An aspartate on a helix is the most distinctive feature of this site: it puts a negative charge beside an otherwise mostly greasy surface, and a binder can answer it with a positive one. The target is the HicB-like antitoxin domain of a toxin-antitoxin system protein from Gammaproteobacteria, and the binder is a 92-residue minibinder. Everything here, structures and outcomes alike, is computed; nothing has been measured at the bench.

Target sequence: MFDYPVTLETDADTNTVVAGFPDFPFCHSVGDDEDEALLSAVDALETALSFYVEERRPLPVPSPAAGRPTVRPSALECAKLGVYQAMTEQGVRKAELARRLGWHLPQVDRLLDLNHASRFDQIEAAARALGCTIEVRVASFAHGPGSRQIA

Starting binder sequence: MSRKEIIEELFEKFEEFFEEAKEYLLENASDDEKSEYEDRVKIGDEEYTLALILDYKGKTYRFSLLAFSEDGKPLLAVVVNEDPEELLKVLR

This is the structural model for those sequences.
């Protein structure tokens, strides 16, 4: 699960909100209120995670929420990040994954490009080639104060 | 230099260019893809990359300000909705 905590700071004079990520000190979003800042934080998080994937670095382990709101990538991006994480954990390089799938290397490059809207059947095939399955859950948003998750 | 000091100098060198990049991106917005304006700046002996990215989705604009060191490490990633001047608030 790729749920990362977010800090929120409000400028009382302008009511603008700056979101920050304890796990990505360089990463921020800004909005006219908390809801807008948190929605933009999804894009900011995906951008931050893309840098790790491009550099083939392990993804940071999310810090505990500790009462803070959390933000997660879209479901499609979570699936792609899950494949990337499995490759990293198993030491499987792009060329080997391409070989297992019968794909050309650029197809694996696009799969791991978070700016590319990959087809879900390709993501599922890649997960299966790594000995993994993708579980999909559609759940209602939580209701009530202090219980918030943005995707 | 600290990350904050580097970012402050990068932004000052980009300040005039920031308006030009913003105008360029708004004129060239596309519903189907991101538009990007990039520049390289030198601070001391090192070269840094600053990029402004515009996503246009319907009538909603999203601006991303990115800064990278010469070796490609991210120093800043800020996302705002609609008003790119909000990007400057992170530097204060």
């Amino acid at each position: 699960m790729f749920d990362y905590p977010v800090t929120l700071e409000t400028d009382a004079d302008t009511n603008t909100v700056v979101a920050g990520f304890p796990d990505f000190p360089f990463c921020h979003s800004v909005g006219d209120d908390e809801d807008e800042a948190l929605l933009s934080a999804v894009d900011a998080l995906e951008t931050a995670l893309s840098f790790y994937v491009e550099e083939r670095r392990p993804l940071p382990v999310p810090s505990p929420a500790a009462g803070r709101p959390t933000v997660r990538p879209s479901a499609l991006e979570c699936a792609k990040l899950g494949v990337y994480q499995a490759m990293t954990e198993q030491g499987v390089r792009k060329a080997e994954l391409a070989r297992r799938l019968g794909w050309h290397l650029p197809q694996v490059d696009r799969l791991l490009d978070l700016n590319h809207a990959s087809r879900f059947d390709q993501i599922e095939a890649a997960a299966r080639a790594l000995g993994c399955t993708i579980e999909v859950r559609v759940a209602s948003f939580a209701h009530g104060p202090g219980s918030r998750q943005i995707a | 230099m600290s990350r904050k000091e580097i970012i402050e100098e990068l932004f000052e060198k980009f300040e005039e260019f920031f308006e030009e990049a913003k105008e360029y991106l708004l004129e060239n917005a596309s519903d189907d893809e991101k538009s990007e304006y990039e520049d390289r700046v030198k601070i001391g002996d090192e070269e840094y990359t600053l990029a402004l990215i515009l996503d246009y989705k319907g009538k909603t604009y999203r601006f991303s300000l990115l800064a990278f060191s010469e070796d490609g490490k991210p120093l800043l990633a800020v996302v705002v909705n609609e008003d790119p001047e909000e990007l400057l608030k992170v530097l204060r």

The aspartate is the target's Asp43. Nearby on the helices are Leu39, Ser40, Ala44, Glu46, Thr47 and the aromatic Phe51. Next to them runs a strand edge from Cys27 to Gly31, with Phe26 just before it and Thr16 and Val18 on a neighbouring strand. In the starting model, binder strand 4 pairs with that edge through the backbones of Ala77 and Val79. Binder Arg62 forms a salt bridge with Asp43, Leu66 and Phe68 cover Phe51, and Lys34 hydrogen-bonds to Asn115. Each round below is compared with the running best, which at first is this starting design.

The first round pairs Leu76Ser, on strand 4, with Val90Glu, in the loop near the C-terminus. Together they are predicted to weaken binding to the target greatly, so the running best stays as it is. Leu76 only grazes Phe26 and His28 beforehand, while Val90 rests against Val18 and His28. With both substitutions in place, neither new side chain can be positioned reliably. A likely reason is that a charged glutamate suits the greasy neighbourhood of Val18 poorly, but the two changes can't be separated.

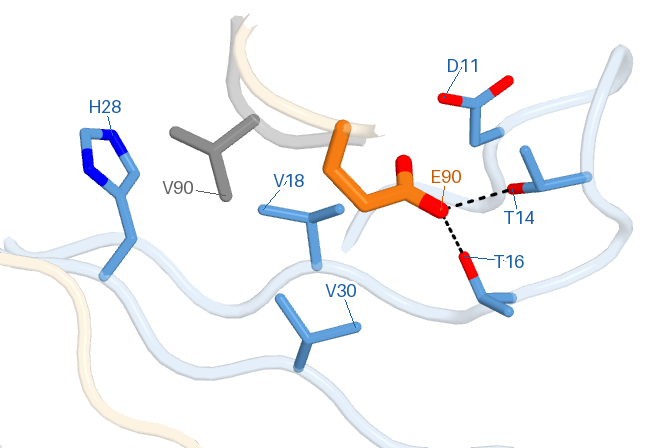
Val90Glu in the binder, with target residues including Val18, His28 and Val30; the old side chain is gray, the new one orange and the target's residues blue. Each close-up shows one of several predicted models, with close polar atoms joined by dashes; only those that persist from model to model count as bonds in the text.

Next comes Glu23Arg, on helix 1. Its binding outlook is likely neutral, and the running best is unchanged. Neither the glutamate nor the arginine has a lasting contact with the target, so reversing the charge here probably matters little. The model does lose the packing of binder Leu66 on Phe51, with no visible cost in the prediction.

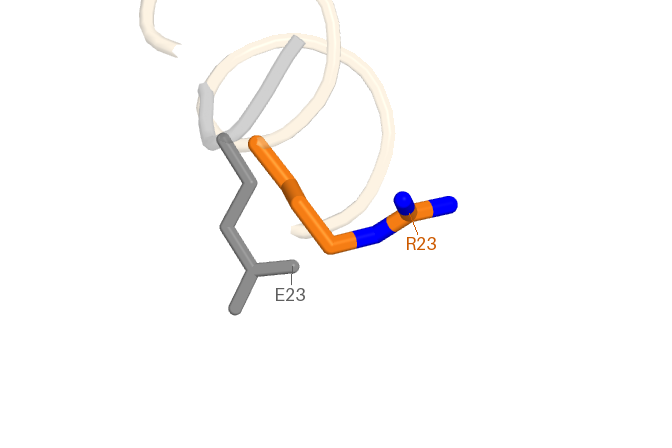
Glu23Arg in the binder, with no target residue close enough to be drawn.

This round makes three substitutions: Leu75Trp and Ala77Trp on strand 4, and Val90Gln in the C-terminal loop. What they produce together, where the target is concerned, is much weaker predicted binding, and they are not kept. Beforehand, Leu75 brushes Phe26, Ala77 pairs with the backbone of Phe26 and His28 while touching the Phe26 side chain, and Val90 packs against Val18 and His28. Afterwards, none of the three can be placed with confidence. Two bulky tryptophans may be more than this closely paired strand can accommodate, though the glutamine could also contribute.

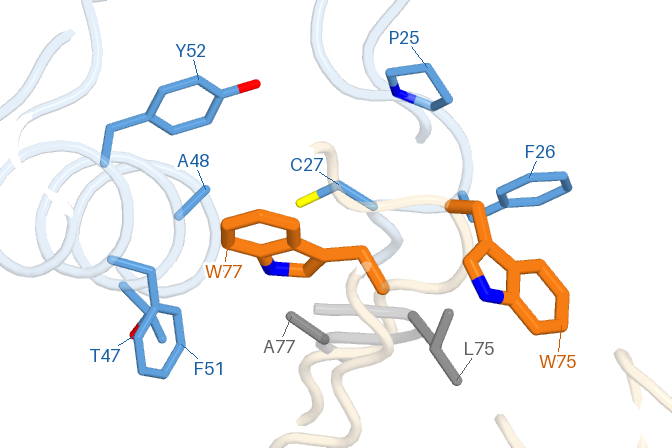
Ala77Trp and Leu75Trp in the binder, with target residues including Phe26, Thr47 and Phe51.

Arg62Pro, on strand 3, now joins Val90Ile. Computed for the pair: weaker binding to the target, by a plain margin, so the running best stands. Arg62 begins with a salt bridge to Asp43, and the proline makes no steady contact at all. The isoleucine moves its packing from Val18 and His28 to Val30. Lys59 now leans on Asp43 and Tyr61 reaches Glu36 and Leu39, but Lys89 gives up Thr16. Loss of the positive charge opposite Asp43 is a plausible cause, though the isoleucine's share remains unknown.

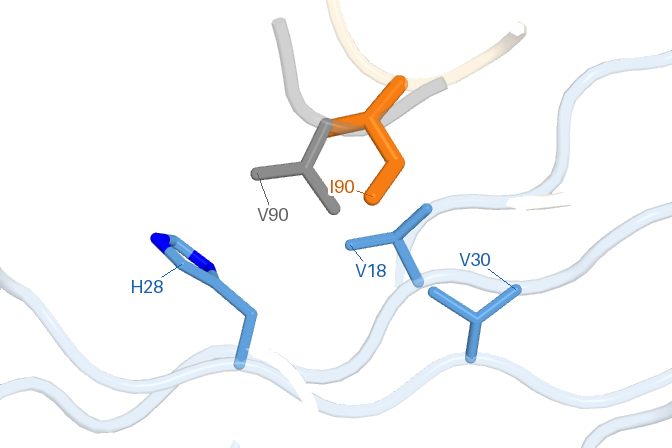
Val90Ile in the binder, with target residues Val18, His28 and Val30.

Two strand 4 substitutions follow, Val78Leu and Asn81Arg. Together they are predicted to strengthen binding to the target plainly, and both are carried forward in a new running best. Leu78 keeps the contact with His28 and adds Val30. Asn81 only skims Val30, Glu36 and Ser40, whereas Arg81 forms a salt bridge with Asp43, uses its side chain to hydrogen-bond to the backbone of Leu39, and packs on Leu39 and Ser40. Elsewhere, Lys57 pairs with the target's Glu46 and Glu77, and Lys89 with Asp32, while Glu86 leaves Val30 and Val90 leaves His28. Arginine's positive charge beside an acidic residue is the likeliest benefit, but the round doesn't isolate it from the larger leucine.

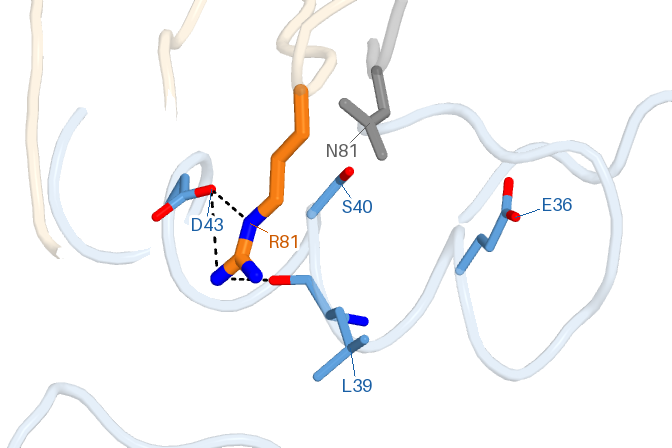
Asn81Arg in the binder, with target residues Glu36, Leu39, Ser40 and Asp43.

Phe68Trp changes one aromatic on strand 3 for a larger one. The binding outlook is likely negative, by a plain margin, and phenylalanine stays. Phe68 packs on the target's Phe51; Trp68 has no steady contact with the target. Leu66 also lets go of Phe51, and Lys89 loses its salt bridge with Asp32. The tryptophan is probably too large to settle where the phenylalanine fits.

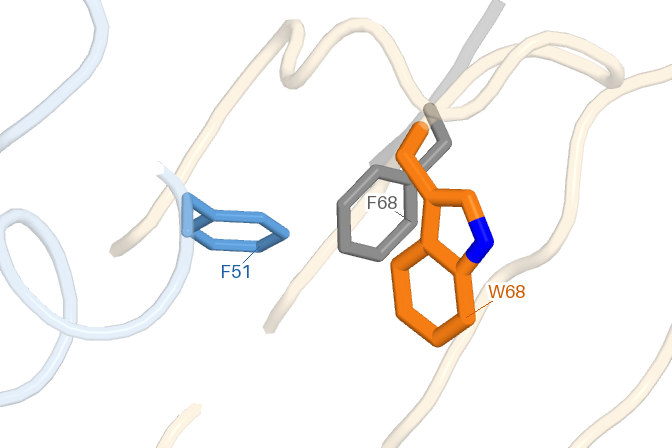
Phe68Trp in the binder, with target residue Phe51.

Position 78 returns alone with Leu78Glu. What it produces, where the target is concerned, is much weaker predicted binding, and the running best keeps its leucine. Leu78 packs on His28 and Val30; the glutamate merely grazes His28. The Lys57 salt bridges with Glu46 and Glu77 vanish too, as does the packing of Lys89 on Thr16. A charged side chain is a poor substitute for a greasy one beside Val30, which probably accounts for much of the drop.

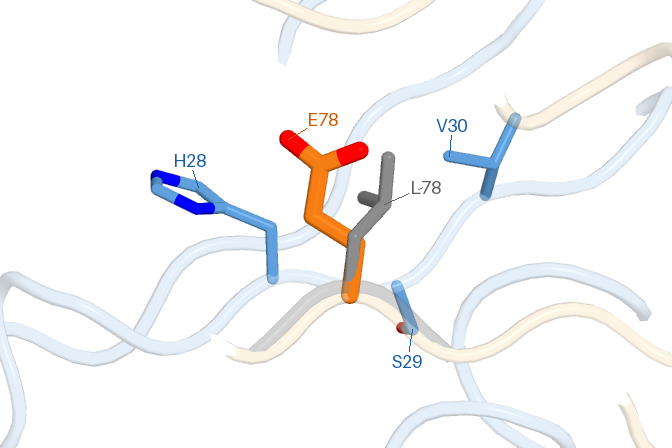
Leu78Glu in the binder, with target residues His28, Ser29 and Val30.

Val79Ser also changes a single strand 4 residue. Computed for it: tighter binding to the target, by a plain margin, and serine enters the running best. The backbone pairing with His28 and Val30 survives. Val79 packs on Ala44, while Ser79 touches both Asp43 and Ala44 and its side chain adds a hydrogen bond to the backbone of Ala44. Lys34 regains its hydrogen bond to Asn115, although Lys57 loses Glu77 and Lys89 loses Asp32. The small polar side chain probably helps by making a bond that valine can't.

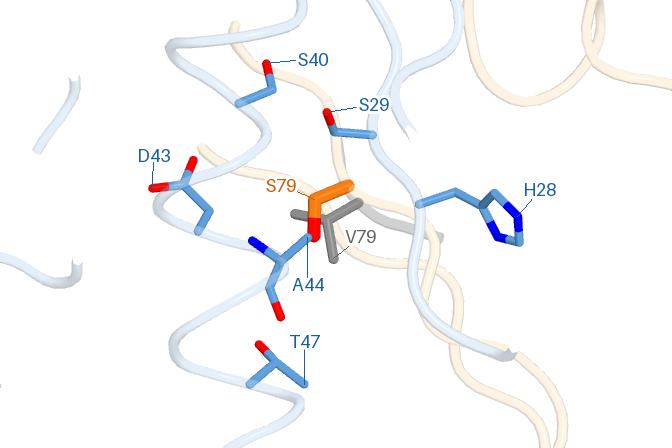
Val79Ser in the binder, with target residues including His28, Asp43, Ala44 and Thr47.

Three substitutions arrive together here: Lys57Asn on strand 2, with Leu76Thr and Ala77Tyr on strand 4. They are predicted to weaken binding to the target greatly, and none is carried forward. Taken alone, the tyrosine's contacts look generous: it keeps the backbone pairing, packs on Phe26, Cys27, Ala44 and Thr47, and hydrogen-bonds to Thr47. But Asn57 lacks the charge that let Lys57 pair with Glu46, and Thr76 keeps only a faint touch on Phe26. Lys34 also loses Asn115, and Phe68 loses Phe51. The new contacts may not repay those losses, and the blame can't be divided.

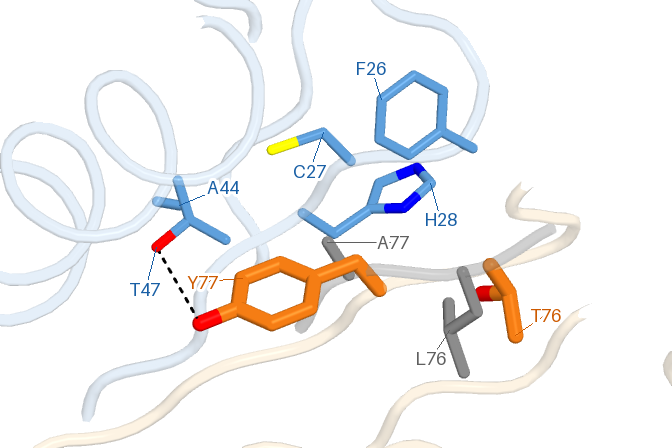
Ala77Tyr and Leu76Thr in the binder, with target residues including Phe26, His28, Ala44 and Thr47.

Leu76Ala tests position 76 by itself. Its binding outlook is likely negative, plainly so, and leucine remains. Leu76 touches Phe26 and His28 only lightly, and alanine keeps just a light touch on Phe26. The neighbouring Leu78 also gives up its packing on His28 and Ser29. Alanine's smaller size probably leaves the area around His28 less well covered.

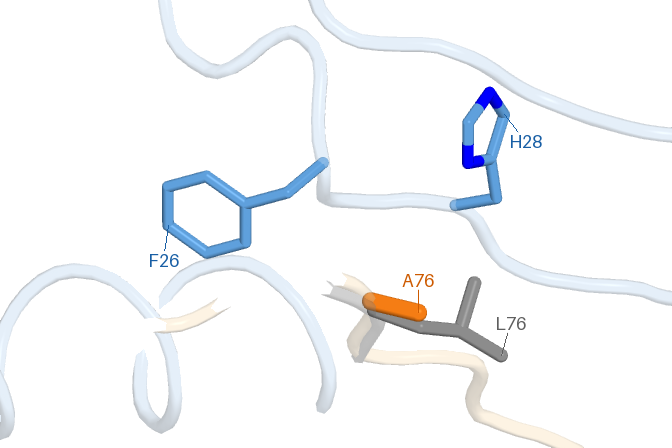
Leu76Ala in the binder, with target residues Phe26 and His28.

The next set is Leu66Val on strand 3, with Leu78His and Ser79Ile on strand 4. What the three produce, where the target is concerned, is much weaker predicted binding, so the running best holds. Val66 is left with a faint touch on Phe51, where Leu66 packs properly. His78 keeps His28 but loses Ser29. Ile79 retains the backbone pairing and adds Thr47, yet can't make serine's side-chain bond to Ala44. Lys34 loses Asn115, even as Lys57 gains Glu77 and Arg62 gains Glu46. Less greasy cover and a missing polar bond are reasonable suspects, with no way to rank them.

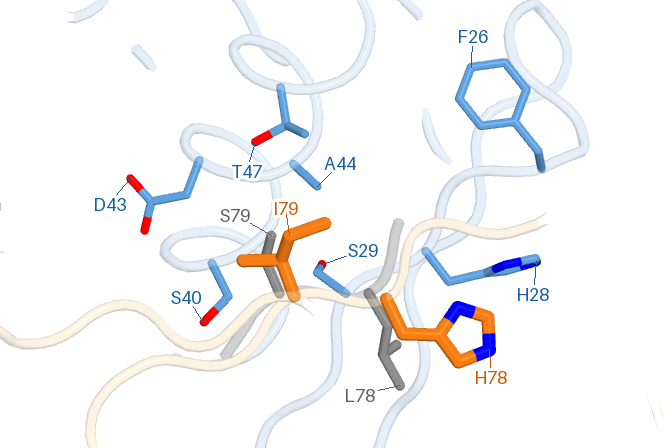
Ser79Ile and Leu78His in the binder, with target residues including His28, Asp43, Ala44 and Thr47.

Ala77Ser makes a small change in the middle of strand 4. Computed for it: unaltered binding to the target, and the running best keeps alanine. Both residues pair with the backbone of Phe26 and His28, and both pack on Phe26. The two side chains are close in size, which fits the flat result.

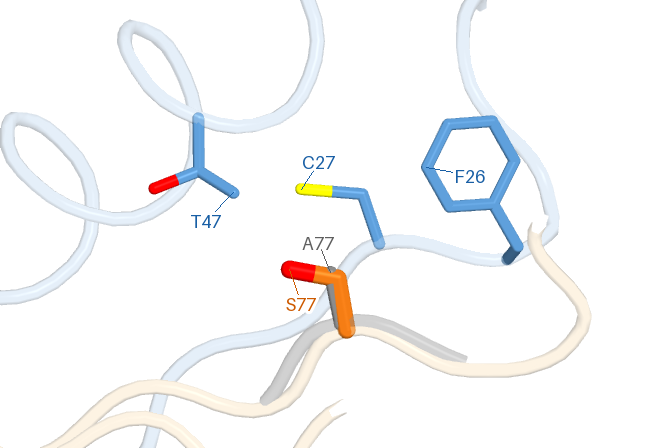
Ala77Ser in the binder, with target residues Phe26, Cys27 and Thr47.

Arg81Asn takes away the arginine gained earlier and leaves all else alone. It is predicted to weaken binding to the target greatly, and arginine stays. Arg81 has its salt bridge with Asp43, its side-chain bond to the backbone of Leu39, and its packing on Leu39 and Ser40. Asn81 keeps only a hydrogen bond from its own backbone to Ser40. Binder Asp55 now sits uncomfortably near Asp43 and Glu46, and Lys34 and Lys57 lose their partners, Asn115 and Glu46. The missing positive charge is the simplest explanation.

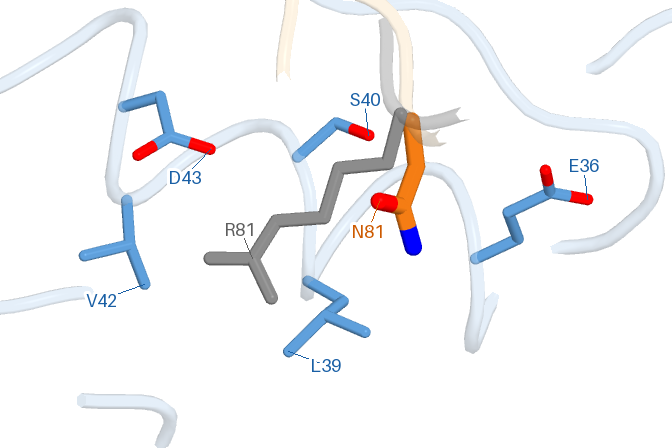
Arg81Asn in the binder, with target residues including Leu39, Ser40 and Asp43.

Lys34His, in a loop, is combined with Leu76Tyr on strand 4 and Leu87Gly on helix 2. The combined binding outlook is strongly negative, and the running best is unchanged. His34 still packs on Asn115 but loses lysine's hydrogen bond. Tyr76 packs on His28, a firmer contact than leucine's, while Gly87 drops a slight touch on Val30. The salt bridge between Lys57 and Glu46 disappears as well. Glycine's lack of a side chain may hurt the helix, but nothing here singles it out.

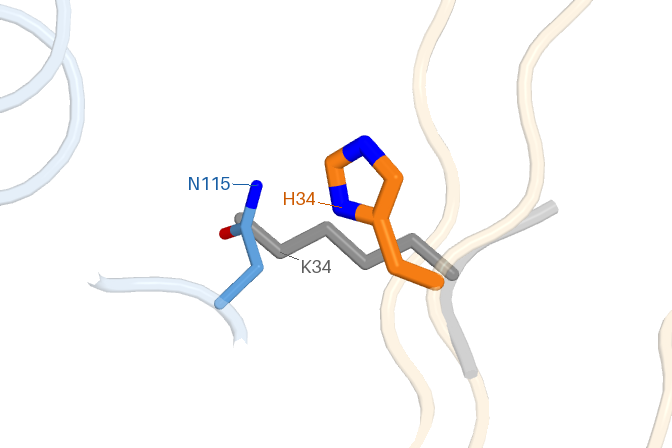
Lys34His in the binder, with target residue Asn115.

Leu76Tyr appears again, now with Tyr61Asp on strand 3 and Glu86Leu on helix 2. What the three produce, where the target is concerned, is plainly tighter predicted binding, and all are carried into a new running best. Residue 61 has no steady contact before or after. Tyr76 again packs on His28. Glu86 sits near the like-charged Asp32, whereas Leu86 packs on Val30 and Gly31. Arg81 loses its backbone bond to Ser40 but keeps its other main contacts. Removing a charge clash and adding greasy cover probably helps, though the credit is shared among untested parts.

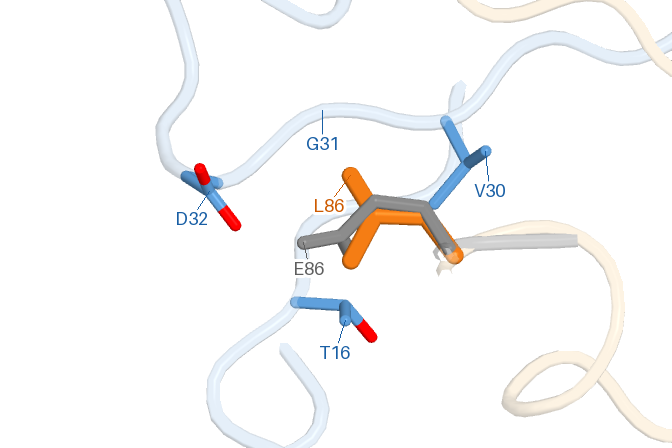
Glu86Leu in the binder, with target residues Thr16, Val30, Gly31 and Asp32.

The overall best is this last running best. It differs from the start by Tyr61Asp, Leu76Tyr, Val78Leu, Val79Ser, Asn81Arg and Glu86Leu, and its predicted binding is far stronger than the starting design's.

Best binder sequence: MSRKEIIEELFEKFEEFFEEAKEYLLENASDDEKSEYEDRVKIGDEEYTLALILDYKGKTDRFSLLAFSEDGKPLYALSVREDPELLLKVLR

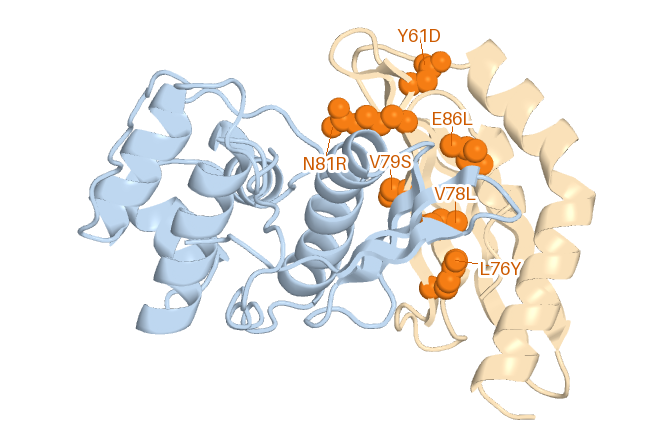
The whole complex, target pale blue and binder pale orange, with the side chains that differ from the start as orange spheres.

What this target wants, as far as the predictions go, is a paired strand with positive charge at one end and greasy cover around it. Position 81 gives the clearest lesson: arginine answers Asp43, and changing it to asparagine alone costs a great deal. Arg62 meets the same aspartate and Lys57 meets Glu46; keeping both is favored, though each was replaced only alongside other changes.

Along strand 4, position 78 favors leucine against His28 and Val30, and glutamate there is clearly disfavored. Position 79 favors serine over valine, while isoleucine was seen only in a poor combination. Position 77 accepts alanine or serine equally; its large aromatics appear only in failing sets, so caution is wiser than a ban. At 76, shrinking leucine to alanine hurts. Tyrosine packs better on His28, but it occurs in one poor set and one good one, so its own value stays open.

Phe51 favors phenylalanine at 68 over tryptophan, and leucine at 66 looks worth keeping. Near Val30 and Asp32, a greasy residue at 86 seems more suitable than an acidic one, though that change was never tested alone. At 90, valine remains the safest choice: glutamate, glutamine and isoleucine all came in losing company. Lys34 is likewise worth keeping for Asn115. Above all, the predictions advise against acidic side chains facing this site's acids or its greasy strand edge, and against judging a substitution by its own new contacts while its neighbours lose theirs.